# Nanobody design against a Lactobacillaceae helix-turn-helix regulator

The target was a helix-turn-helix transcriptional regulator from Lactobacillaceae.

Target sequence: MNFALINLRNEHKLSQRELGVFVGCSDGTISKIELGKIYPSMELAIKLANFFDITIDELVGRKNEQGRDTLQQKD

Starting nanobody, numbered sequentially along the chain: EVQLVESGGGLVQPGRSLTLSCAASGSSISNYNMGWYRQAPGKQRELVAAITSGSINAADSVKGRFTISRDNAKNSIYLQMNSLRPEDTALYYCARFRRPSAIHRYWGQGTQVTVSS

Backbone model:
């Protein structure tokens, strides 16, 4: 399951159909991504990230490698 | 606060075209997500077209027939409806969303579209 996408959509109080209209795909496509059955295309991933105003890394749960020590700082 | 006023509805025959307008006042619509919803009697309200900063899209049920557009200078959005069908009969609403969220939707009063012989 893609918990990041499920949580983002529910936080914004959108149905899968509404999100699909905003980003240009079917509700079935949103459902399959959320269930983990498919990955979004790069084009769709960009549209989703832009819609939610997040990075693609945040959308897919990818660790950020550019800032080697961007992990949480200890006190 | 934004106020939204829809216009352009009416009675039309199947196969004809109609253009809906939504004029916003009180606040700019620039860089806000905007959409057209419709609600037919006994049905849930459905989003039929949306415009974002990155895309213009329509729901599958109206794809190829309905096109949303935005004119920032007139602080307005439009819905071009072609090849109208009886099932398009509904009260049509313009909506503005708080970016990036749909939680704070602002609605107009709606404009009736009736497609009948």
């Amino acid at each position: 399951m893609n918990f990041a996408l499920i949580n983002l959509r529910n936080e914004h109080k959108l149905s899968q159909r509404e999100l699909g209209v905003f980003v240009g795909c079917s509700d079935g496509t949103i459902s399959k991504i959320e269930l983990g059955k498919i990955y979004p295309s790069m084009e769709l991933a960009i549209k989703l990230a832009n819609f939610f105003d997040i990075t693609i890394d945040e959308l897919v749960g990818r660790k950020n490698e550019q800032g080697r020590d961007t992990l949480q700082q200890k006190d | 606060e934004v106020q939204l006023v829809e216009s352009g509805g009416g009675l039309v025959q199947p196969g004809r075209s109609l253009t809906l307008s939504c004029a916003a006042s009180g606040s700019s619509i620039s860089n806000y997500n905007m959409g057209w919803y419709r609600q037919a009697p006994g049905k849930q309200r459905e989003l039929v077209a949306a415009i974002t900063s990155g895309s213009i899209n329509a729901a599958d049920s109206v794809k190829g027939r309905f096109t949303i557009s935005r004119d920032n200078a007139k602080n307005s959005i439009y819905l071009q409806m072609n090849s109208l069908r009886p099932e398009d009969t509904a009260l049509y609403y313009c909506a503005r969303f708080r970016r990036p969220s749909a939680i704070h939707r602002y609605w107009g009063q709606g404009t009736q579209v009736t497609v009948s012989s």

Every structure and every effect on binding described here was computed, and none was measured in an experiment.

## 1. Asparagine 57 to leucine

Changing the binder's asparagine 57 to leucine, in CDR2, made the modelled interaction far weaker than that of the starting design. Asn57 had hydrogen-bonded to the backbone of the target's Val21 and Phe22 and rested against Gly24. Leucine is similar in size but has no amide to make those bonds, which probably explains the loss, although the mutant could not be placed reliably on the target.

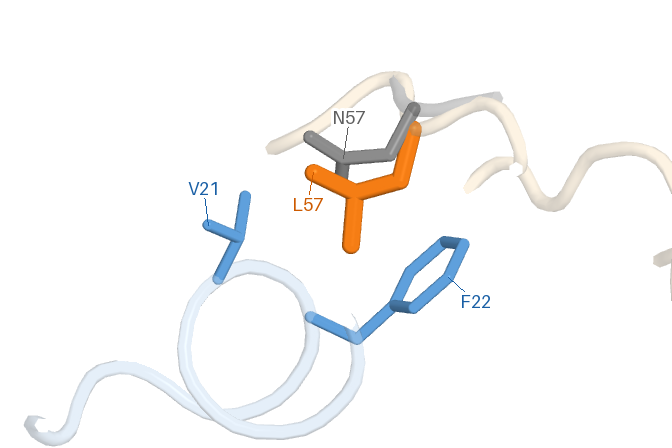
Asparagine 57 to leucine near target Val21 and Phe22, with the old binder laid onto the new pose, the old side chain gray, the new one orange and target residues blue. Dashes in these pictures mark polar contacts in a single prediction; some don't hold up in repeat predictions, and the text doesn't count them.

## 2. Phenylalanine 97 to leucine

Swapping phenylalanine 97 to leucine, in CDR3, strengthened the modelled interaction, and this mutant became the best design so far. Phe97 had leaned on the target's Phe22, whereas leucine reached both Phe22 and Phe51. New contacts also formed between binder Asn33 and target Phe51, binder Tyr37 and target Glu18, and binder Ala50 and target Val21. A smaller hydrophobic side chain seemed to let the surfaces settle closer together.

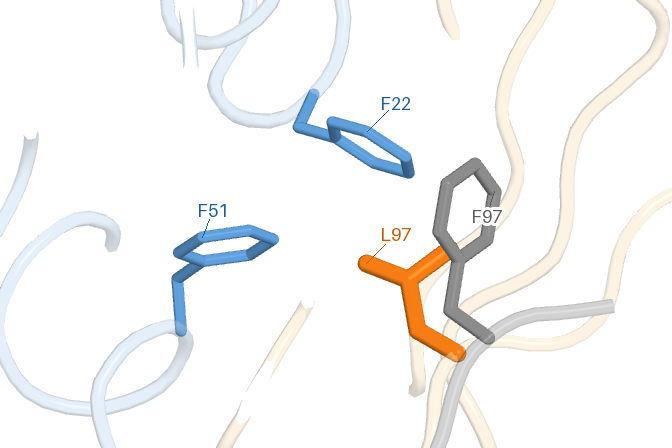
Phenylalanine 97 to leucine, beside target Phe22 and Phe51.

## 3. Asparagine 57 to isoleucine

With Leu97 carried forward, changing asparagine 57 to isoleucine left the modelled interaction much weaker. As with leucine, no trustworthy binding arrangement emerged. Neither hydrophobic replacement could hydrogen-bond to the backbone of target Val21 and Phe22, which suggested that the asparagine amide helped fix CDR2 at the end of that helix.

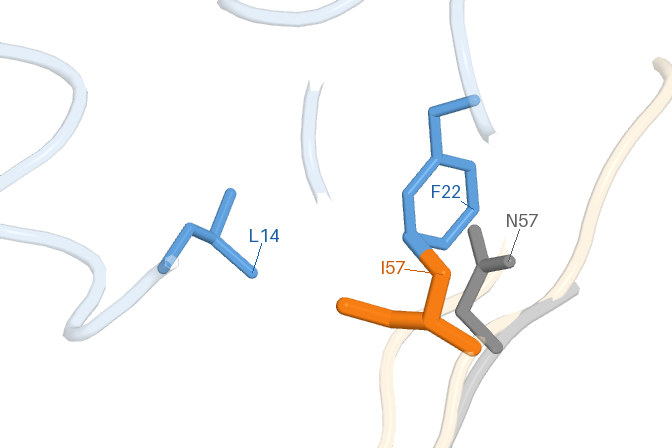
Asparagine 57 to isoleucine near target Leu14 and Phe22, with the old binder laid onto the new pose.

## 4. Asparagine 33 to serine

The swap of asparagine 33 to serine, in CDR1, left the modelled interaction about as strong as before and was not kept. Serine lay against the target's Phe22 and Phe51 just as asparagine had, although binder Ile103 lost contact with target His12. Another small polar residue was apparently acceptable beside these rings, but it offered no advantage.

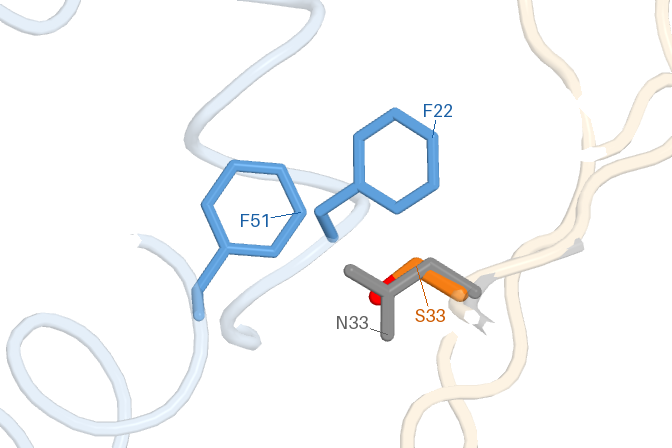
Asparagine 33 to serine, beside target Phe22 and Phe51.

## 5. Isoleucine 103 to glycine

Changing isoleucine 103 to glycine, in CDR3, gave a stronger modelled interaction, so Gly103 joined Leu97 in the best design so far. Isoleucine had pressed against the target's Glu11 and His12, while glycine only grazed Glu11, His12 and Lys13. The contacts alone did not explain the gain. Glycine allows backbone angles that other residues disfavor, and it may have let the loop adopt a more suitable shape.

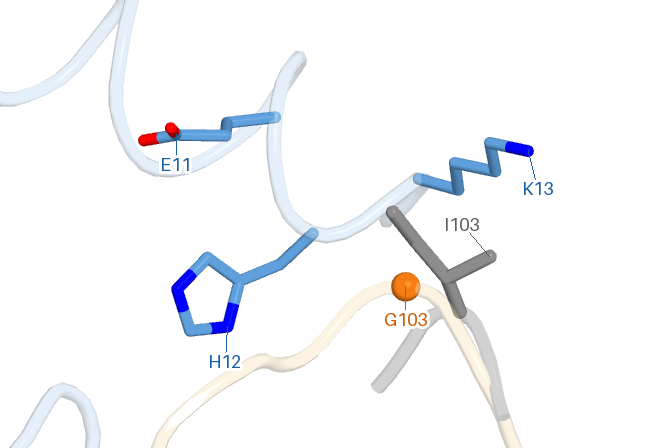
Isoleucine 103 to glycine, with target Glu11, His12 and Lys13.

## 6. Alanine 102 to lysine

Swapping alanine 102 to lysine, also in CDR3, made the modelled interaction stronger, and Lys102 was carried forward with Leu97 and Gly103. Alanine had sat against the target's His12. Lysine instead lay along the neighboring Glu11 and formed a salt bridge with it. The gain plausibly came from a side chain long enough to bring a positive charge to this acidic spot on the helix.

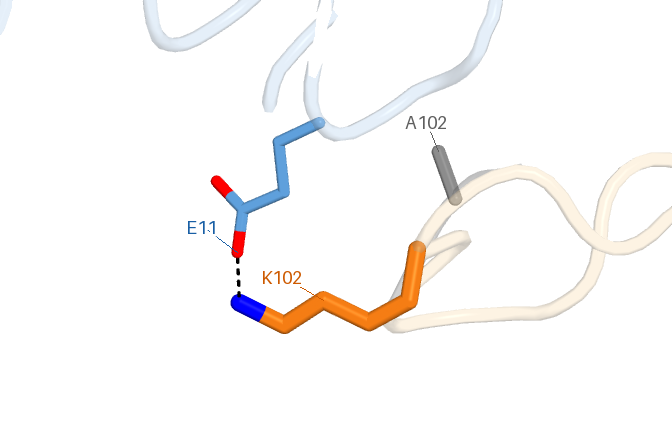
Alanine 102 to lysine near target Glu11, with the old binder laid onto the new pose.

## 7. Serine 101 to arginine

The mutant that took serine 101 to arginine had a weaker modelled interaction than the best design so far. In CDR3, serine had fitted against the target's His12, but arginine merely brushed Glu11 and His12, and binder Lys102 lost its salt bridge to target Glu11. The bulky, positive newcomer may have crowded or repelled the lysine without replacing what it did.

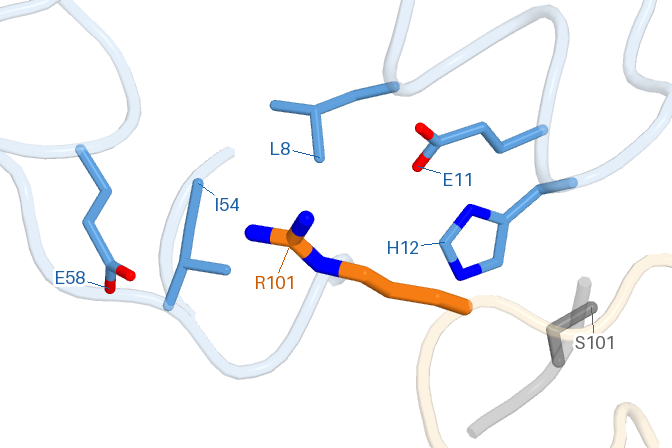
Serine 101 to arginine near target Leu8, Glu11, His12, Ile54 and Glu58, with the old binder laid onto the new pose.

## 8. Glycine 103 to alanine

Changing glycine 103 to alanine weakened the modelled interaction sharply. Like glycine, alanine hardly met the target, but its neighbors suffered: binder Ser101 came away from target His12, and binder Lys102 lost its salt bridge with target Glu11. A new hydrogen bond from binder Arg105 to the His12 backbone did not compensate. Since glycine had outperformed both isoleucine and alanine, loop shape probably mattered more here than direct contact.

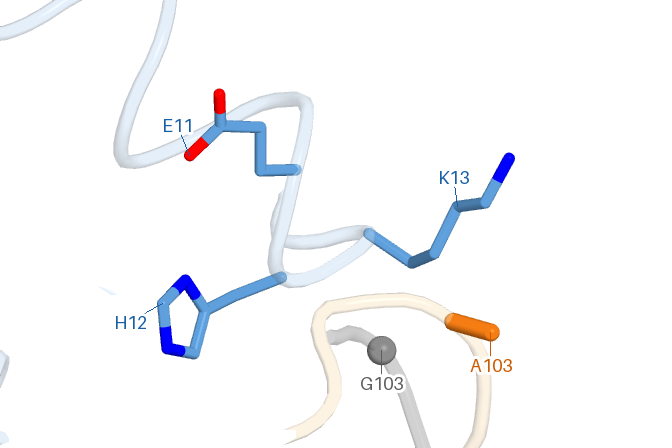
Glycine 103 to alanine, with target Glu11, His12 and Lys13.

## 9. Arginine 96 to serine

Swapping arginine 96 to serine, at the base of CDR3, produced a weaker modelled interaction. Arginine had formed a salt bridge with Asp75 in the target's C-terminal tail, and serine found no lasting partner. Binder Thr52, Ser101 and Lys102 also lost their close fit against target Phe22, His12 and Glu11, respectively. Binder Arg99 gained a salt bridge to target Asp53, but this apparently could not offset the losses.

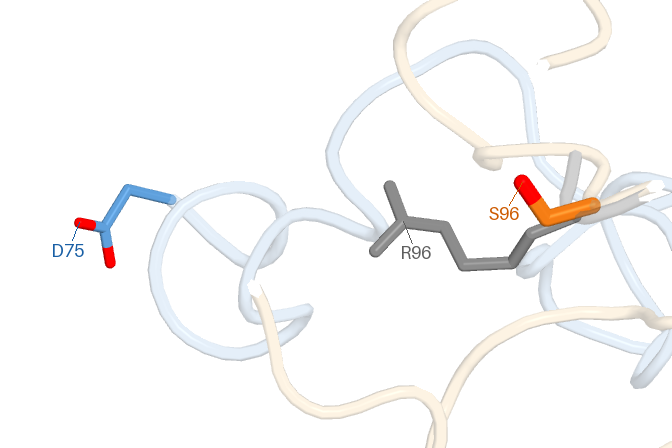
Arginine 96 to serine, with target Asp75.

## 10. Asparagine 33 to phenylalanine

After the swap of asparagine 33 to phenylalanine, the modelled interaction was far weaker. In the best design so far, Asn33 touched target Phe22 and Phe51 and also hydrogen-bonded to the Phe51 backbone. Phenylalanine kept only the packing with Phe51, and the binder shifted.

Binder Pro100 now reached target Phe51, but binder Leu97 lost it, binder Ala50 left target Val21, and binder Ser55 lost its bond to the target's Phe22 backbone. The ring was probably too large for this site, despite the aromatic surroundings.

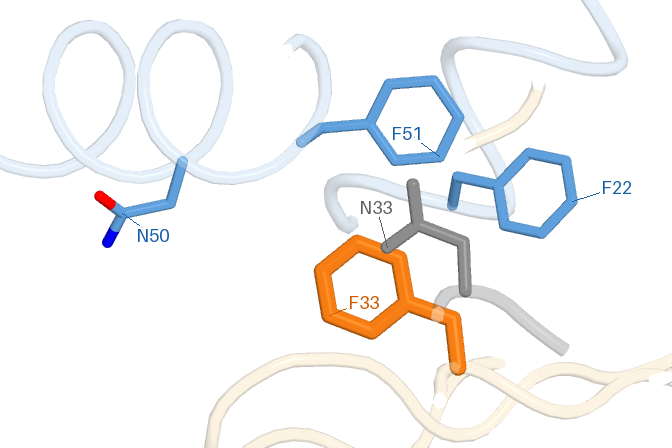
Asparagine 33 to phenylalanine, beside target Phe22, Asn50 and Phe51.

## 11. Arginine 99 to serine

Changing arginine 99 to serine, in CDR3, weakened the modelled interaction. Arginine had lain along the target's tail against Gln72 and Lys74, hydrogen-bonding to Gln72 and, through its own backbone, to Asp75. Serine held none of these contacts, so the long side chain may have positioned the tail for the backbone bonds as well. Binder Thr52 and Ser101 also parted from target Phe22 and His12, respectively.

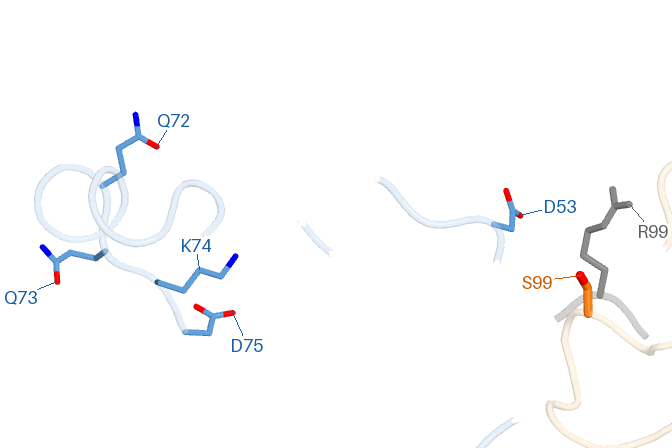
Arginine 99 to serine, with target Asp53 and Gln72 through Asp75.

## 12. Leucine 97 to proline

Taking leucine 97 to proline made the modelled interaction much weaker. Leucine had spanned target Phe22 and Phe51, but proline reached only Phe22, and the binder moved. Its Pro100 settled against target Glu11 and His12, while its Ser101 and Lys102 lost their packing there and its Ser55 stopped bonding to the Phe22 backbone. Proline's short reach and constrained backbone could both have contributed.

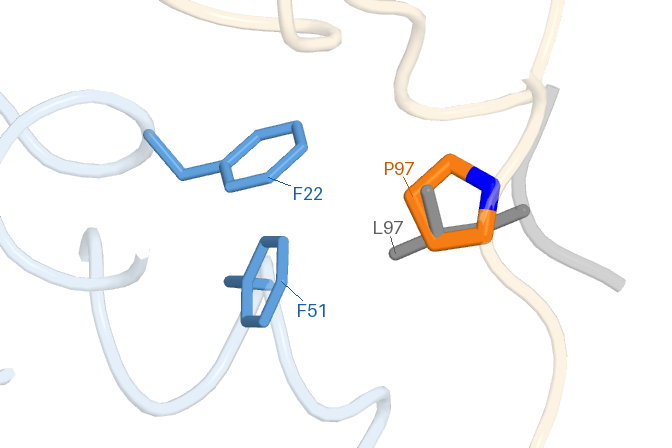
Leucine 97 to proline, beside target Phe22 and Phe51.

## 13. Serine 55 to glycine

The swap of serine 55 to glycine, in CDR2, left the modelled interaction weaker. Serine had hydrogen-bonded to the backbone of target Phe22, whereas glycine made no persistent contact. Binder Asn33 also lost touch with Phe22 and lost its bond to the target's Phe51 backbone, although binder Gly103 gained a main-chain hydrogen bond with target His12. The serine hydroxyl probably helped steady the region around Phe22.

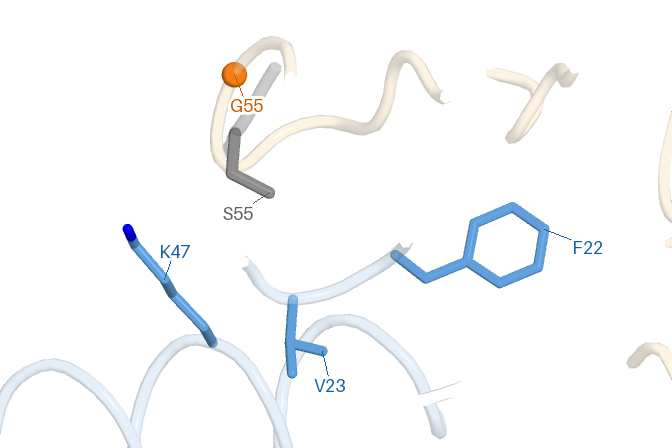
Serine 55 to glycine, with target Phe22, Val23 and Lys47.

## 14. Arginine 96 to tyrosine

Changing arginine 96 to tyrosine gave a weaker modelled interaction. The salt bridge to target Asp75 disappeared, tyrosine established nothing stable in its place, and binder Lys102 no longer lay closely against target Glu11. With both a small and a large neutral residue falling short, position 96 appeared to depend on positive charge more than on bulk.

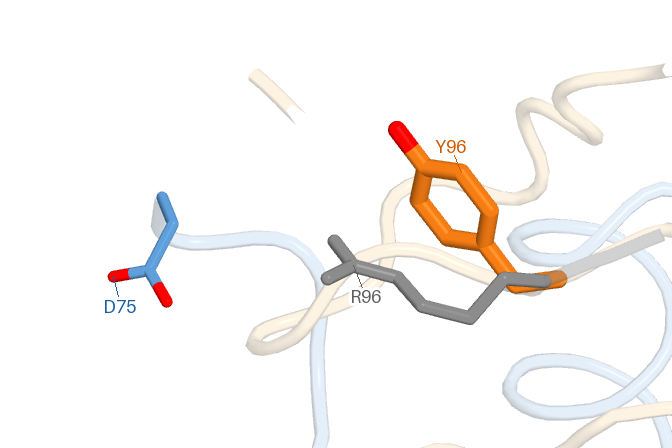
Arginine 96 to tyrosine, with target Asp75.

## 15. Serine 28 to alanine

Swapping serine 28 to alanine, in CDR1, left the modelled interaction essentially unchanged, and the best design so far kept its serine. Ser28 had only skimmed the target's Gln73, and alanine had no consistent contact at all. The hydroxyl seemed to contribute little at this edge of the interface.

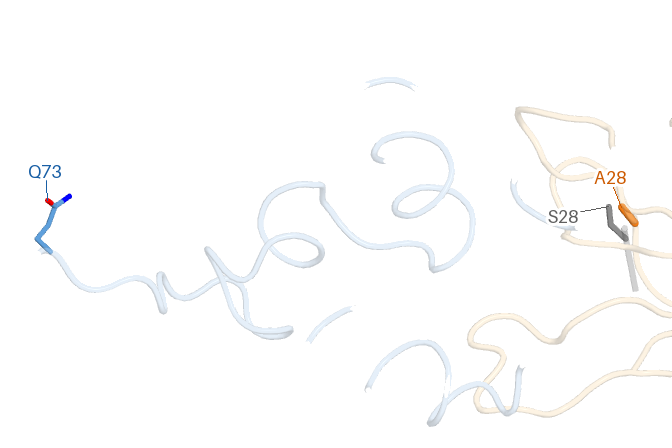
Serine 28 to alanine, with target Gln73.

## 16. Serine 28 to arginine

Changing serine 28 to arginine made no appreciable difference to the modelled interaction, and this swap was not kept either. Despite its length, arginine made the same glancing contact with target Gln73 as serine, while binder Lys102 lost its close fit against target Glu11. Position 28 was probably too peripheral for size or charge to matter much.

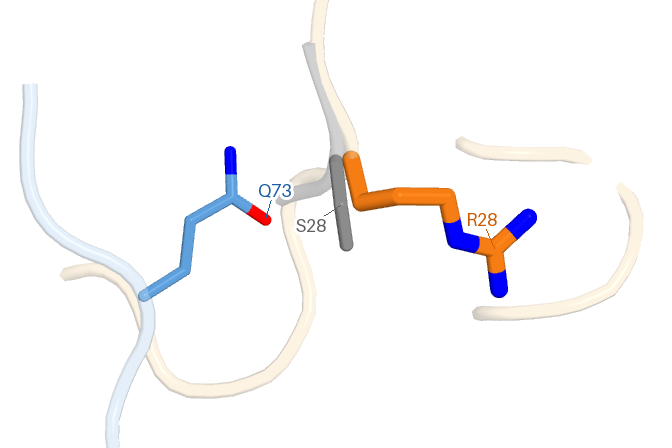
Serine 28 to arginine, with target Gln73.

## 17. Leucine 97 to asparagine

The mutant that changed leucine 97 to asparagine showed a far weaker modelled interaction. Asparagine stayed on target Phe22 but lost Phe51, and the binder repositioned. Binder Arg98 now bonded to the target's Glu11 backbone and touched His12, while binder Lys102 lost both its packing and its salt bridge with Glu11. Set beside phenylalanine and proline, this polar replacement suggested that the site favored leucine's shape as well as its hydrophobicity.

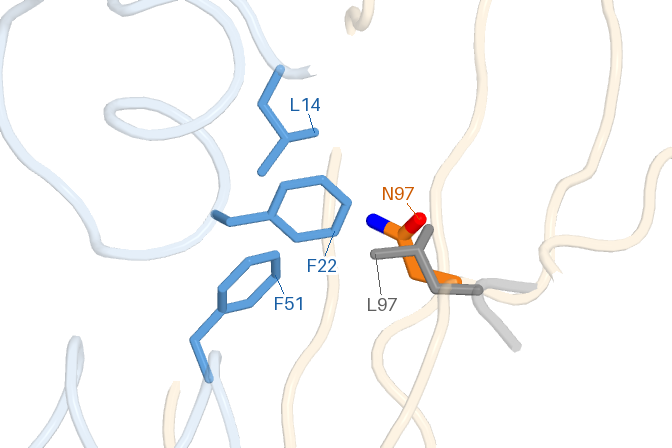
Leucine 97 to asparagine, with target Leu14, Phe22 and Phe51.

## 18. Asparagine 33 to methionine

Swapping asparagine 33 to methionine greatly weakened the modelled interaction. Methionine still touched target Phe51 but gave up the hydrogen bond to its backbone and the contact with Phe22. Binder Thr52 and Ser55 also lost their hold on Phe22, and binder Ser101 left target His12. Because serine had been tolerated, albeit in an earlier design, and phenylalanine had not, the site seemed to need something small and polar.

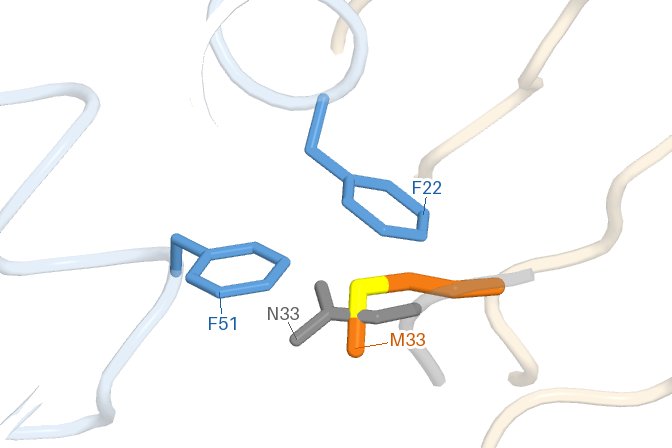
Asparagine 33 to methionine, beside target Phe22 and Phe51.

## The final design and what the target favors

The best design overall was the mutant from the sixth trial, which combined phenylalanine 97 to leucine, isoleucine 103 to glycine and alanine 102 to lysine. Its modelled interaction was far stronger than that of the starting nanobody, and its interface was predicted with confidence.

Final sequence: EVQLVESGGGLVQPGRSLTLSCAASGSSISNYNMGWYRQAPGKQRELVAAITSGSINAADSVKGRFTISRDNAKNSIYLQMNSLRPEDTALYYCARLRRPSKGHRYWGQGTQVTVSS

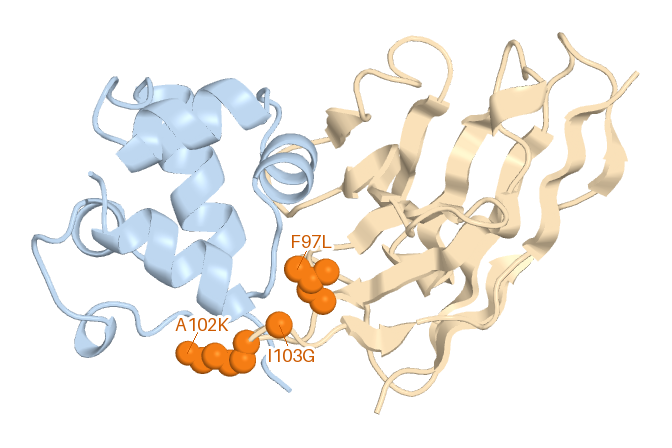
The whole final complex, with the target pale blue, the binder pale orange and the side chains that differ from the start shown as orange spheres.

Around the target's Phe22 and Phe51, the predictions favored leucine at binder position 97 to span both rings, a small polar residue at 33, and Ser55 and Asn57 to hydrogen-bond to the target's backbone. Binder Leu47, Ala50 and Thr52 also covered Phe22, and binder Tyr37 and Arg105 engaged target Glu18, though none of these was varied.

Beyond that patch, the predictions favored positive charge where it had a partner, with binder Lys102 at target Glu11 and binder Arg96 at target Asp75. They also preferred the binder's long Arg99 along the target's tail, its small Ser101 against target His12, and glycine at 103, probably for loop shape. Binder position 28 was indifferent to the swaps tried.

The predictions argued against hydrophobic replacements at binder position 57, large side chains at 33, proline or asparagine at 97, and neutral residues at 96. They likewise disfavored trimming Ser55 or Arg99, placing arginine at 101, and adding even a methyl group at 103.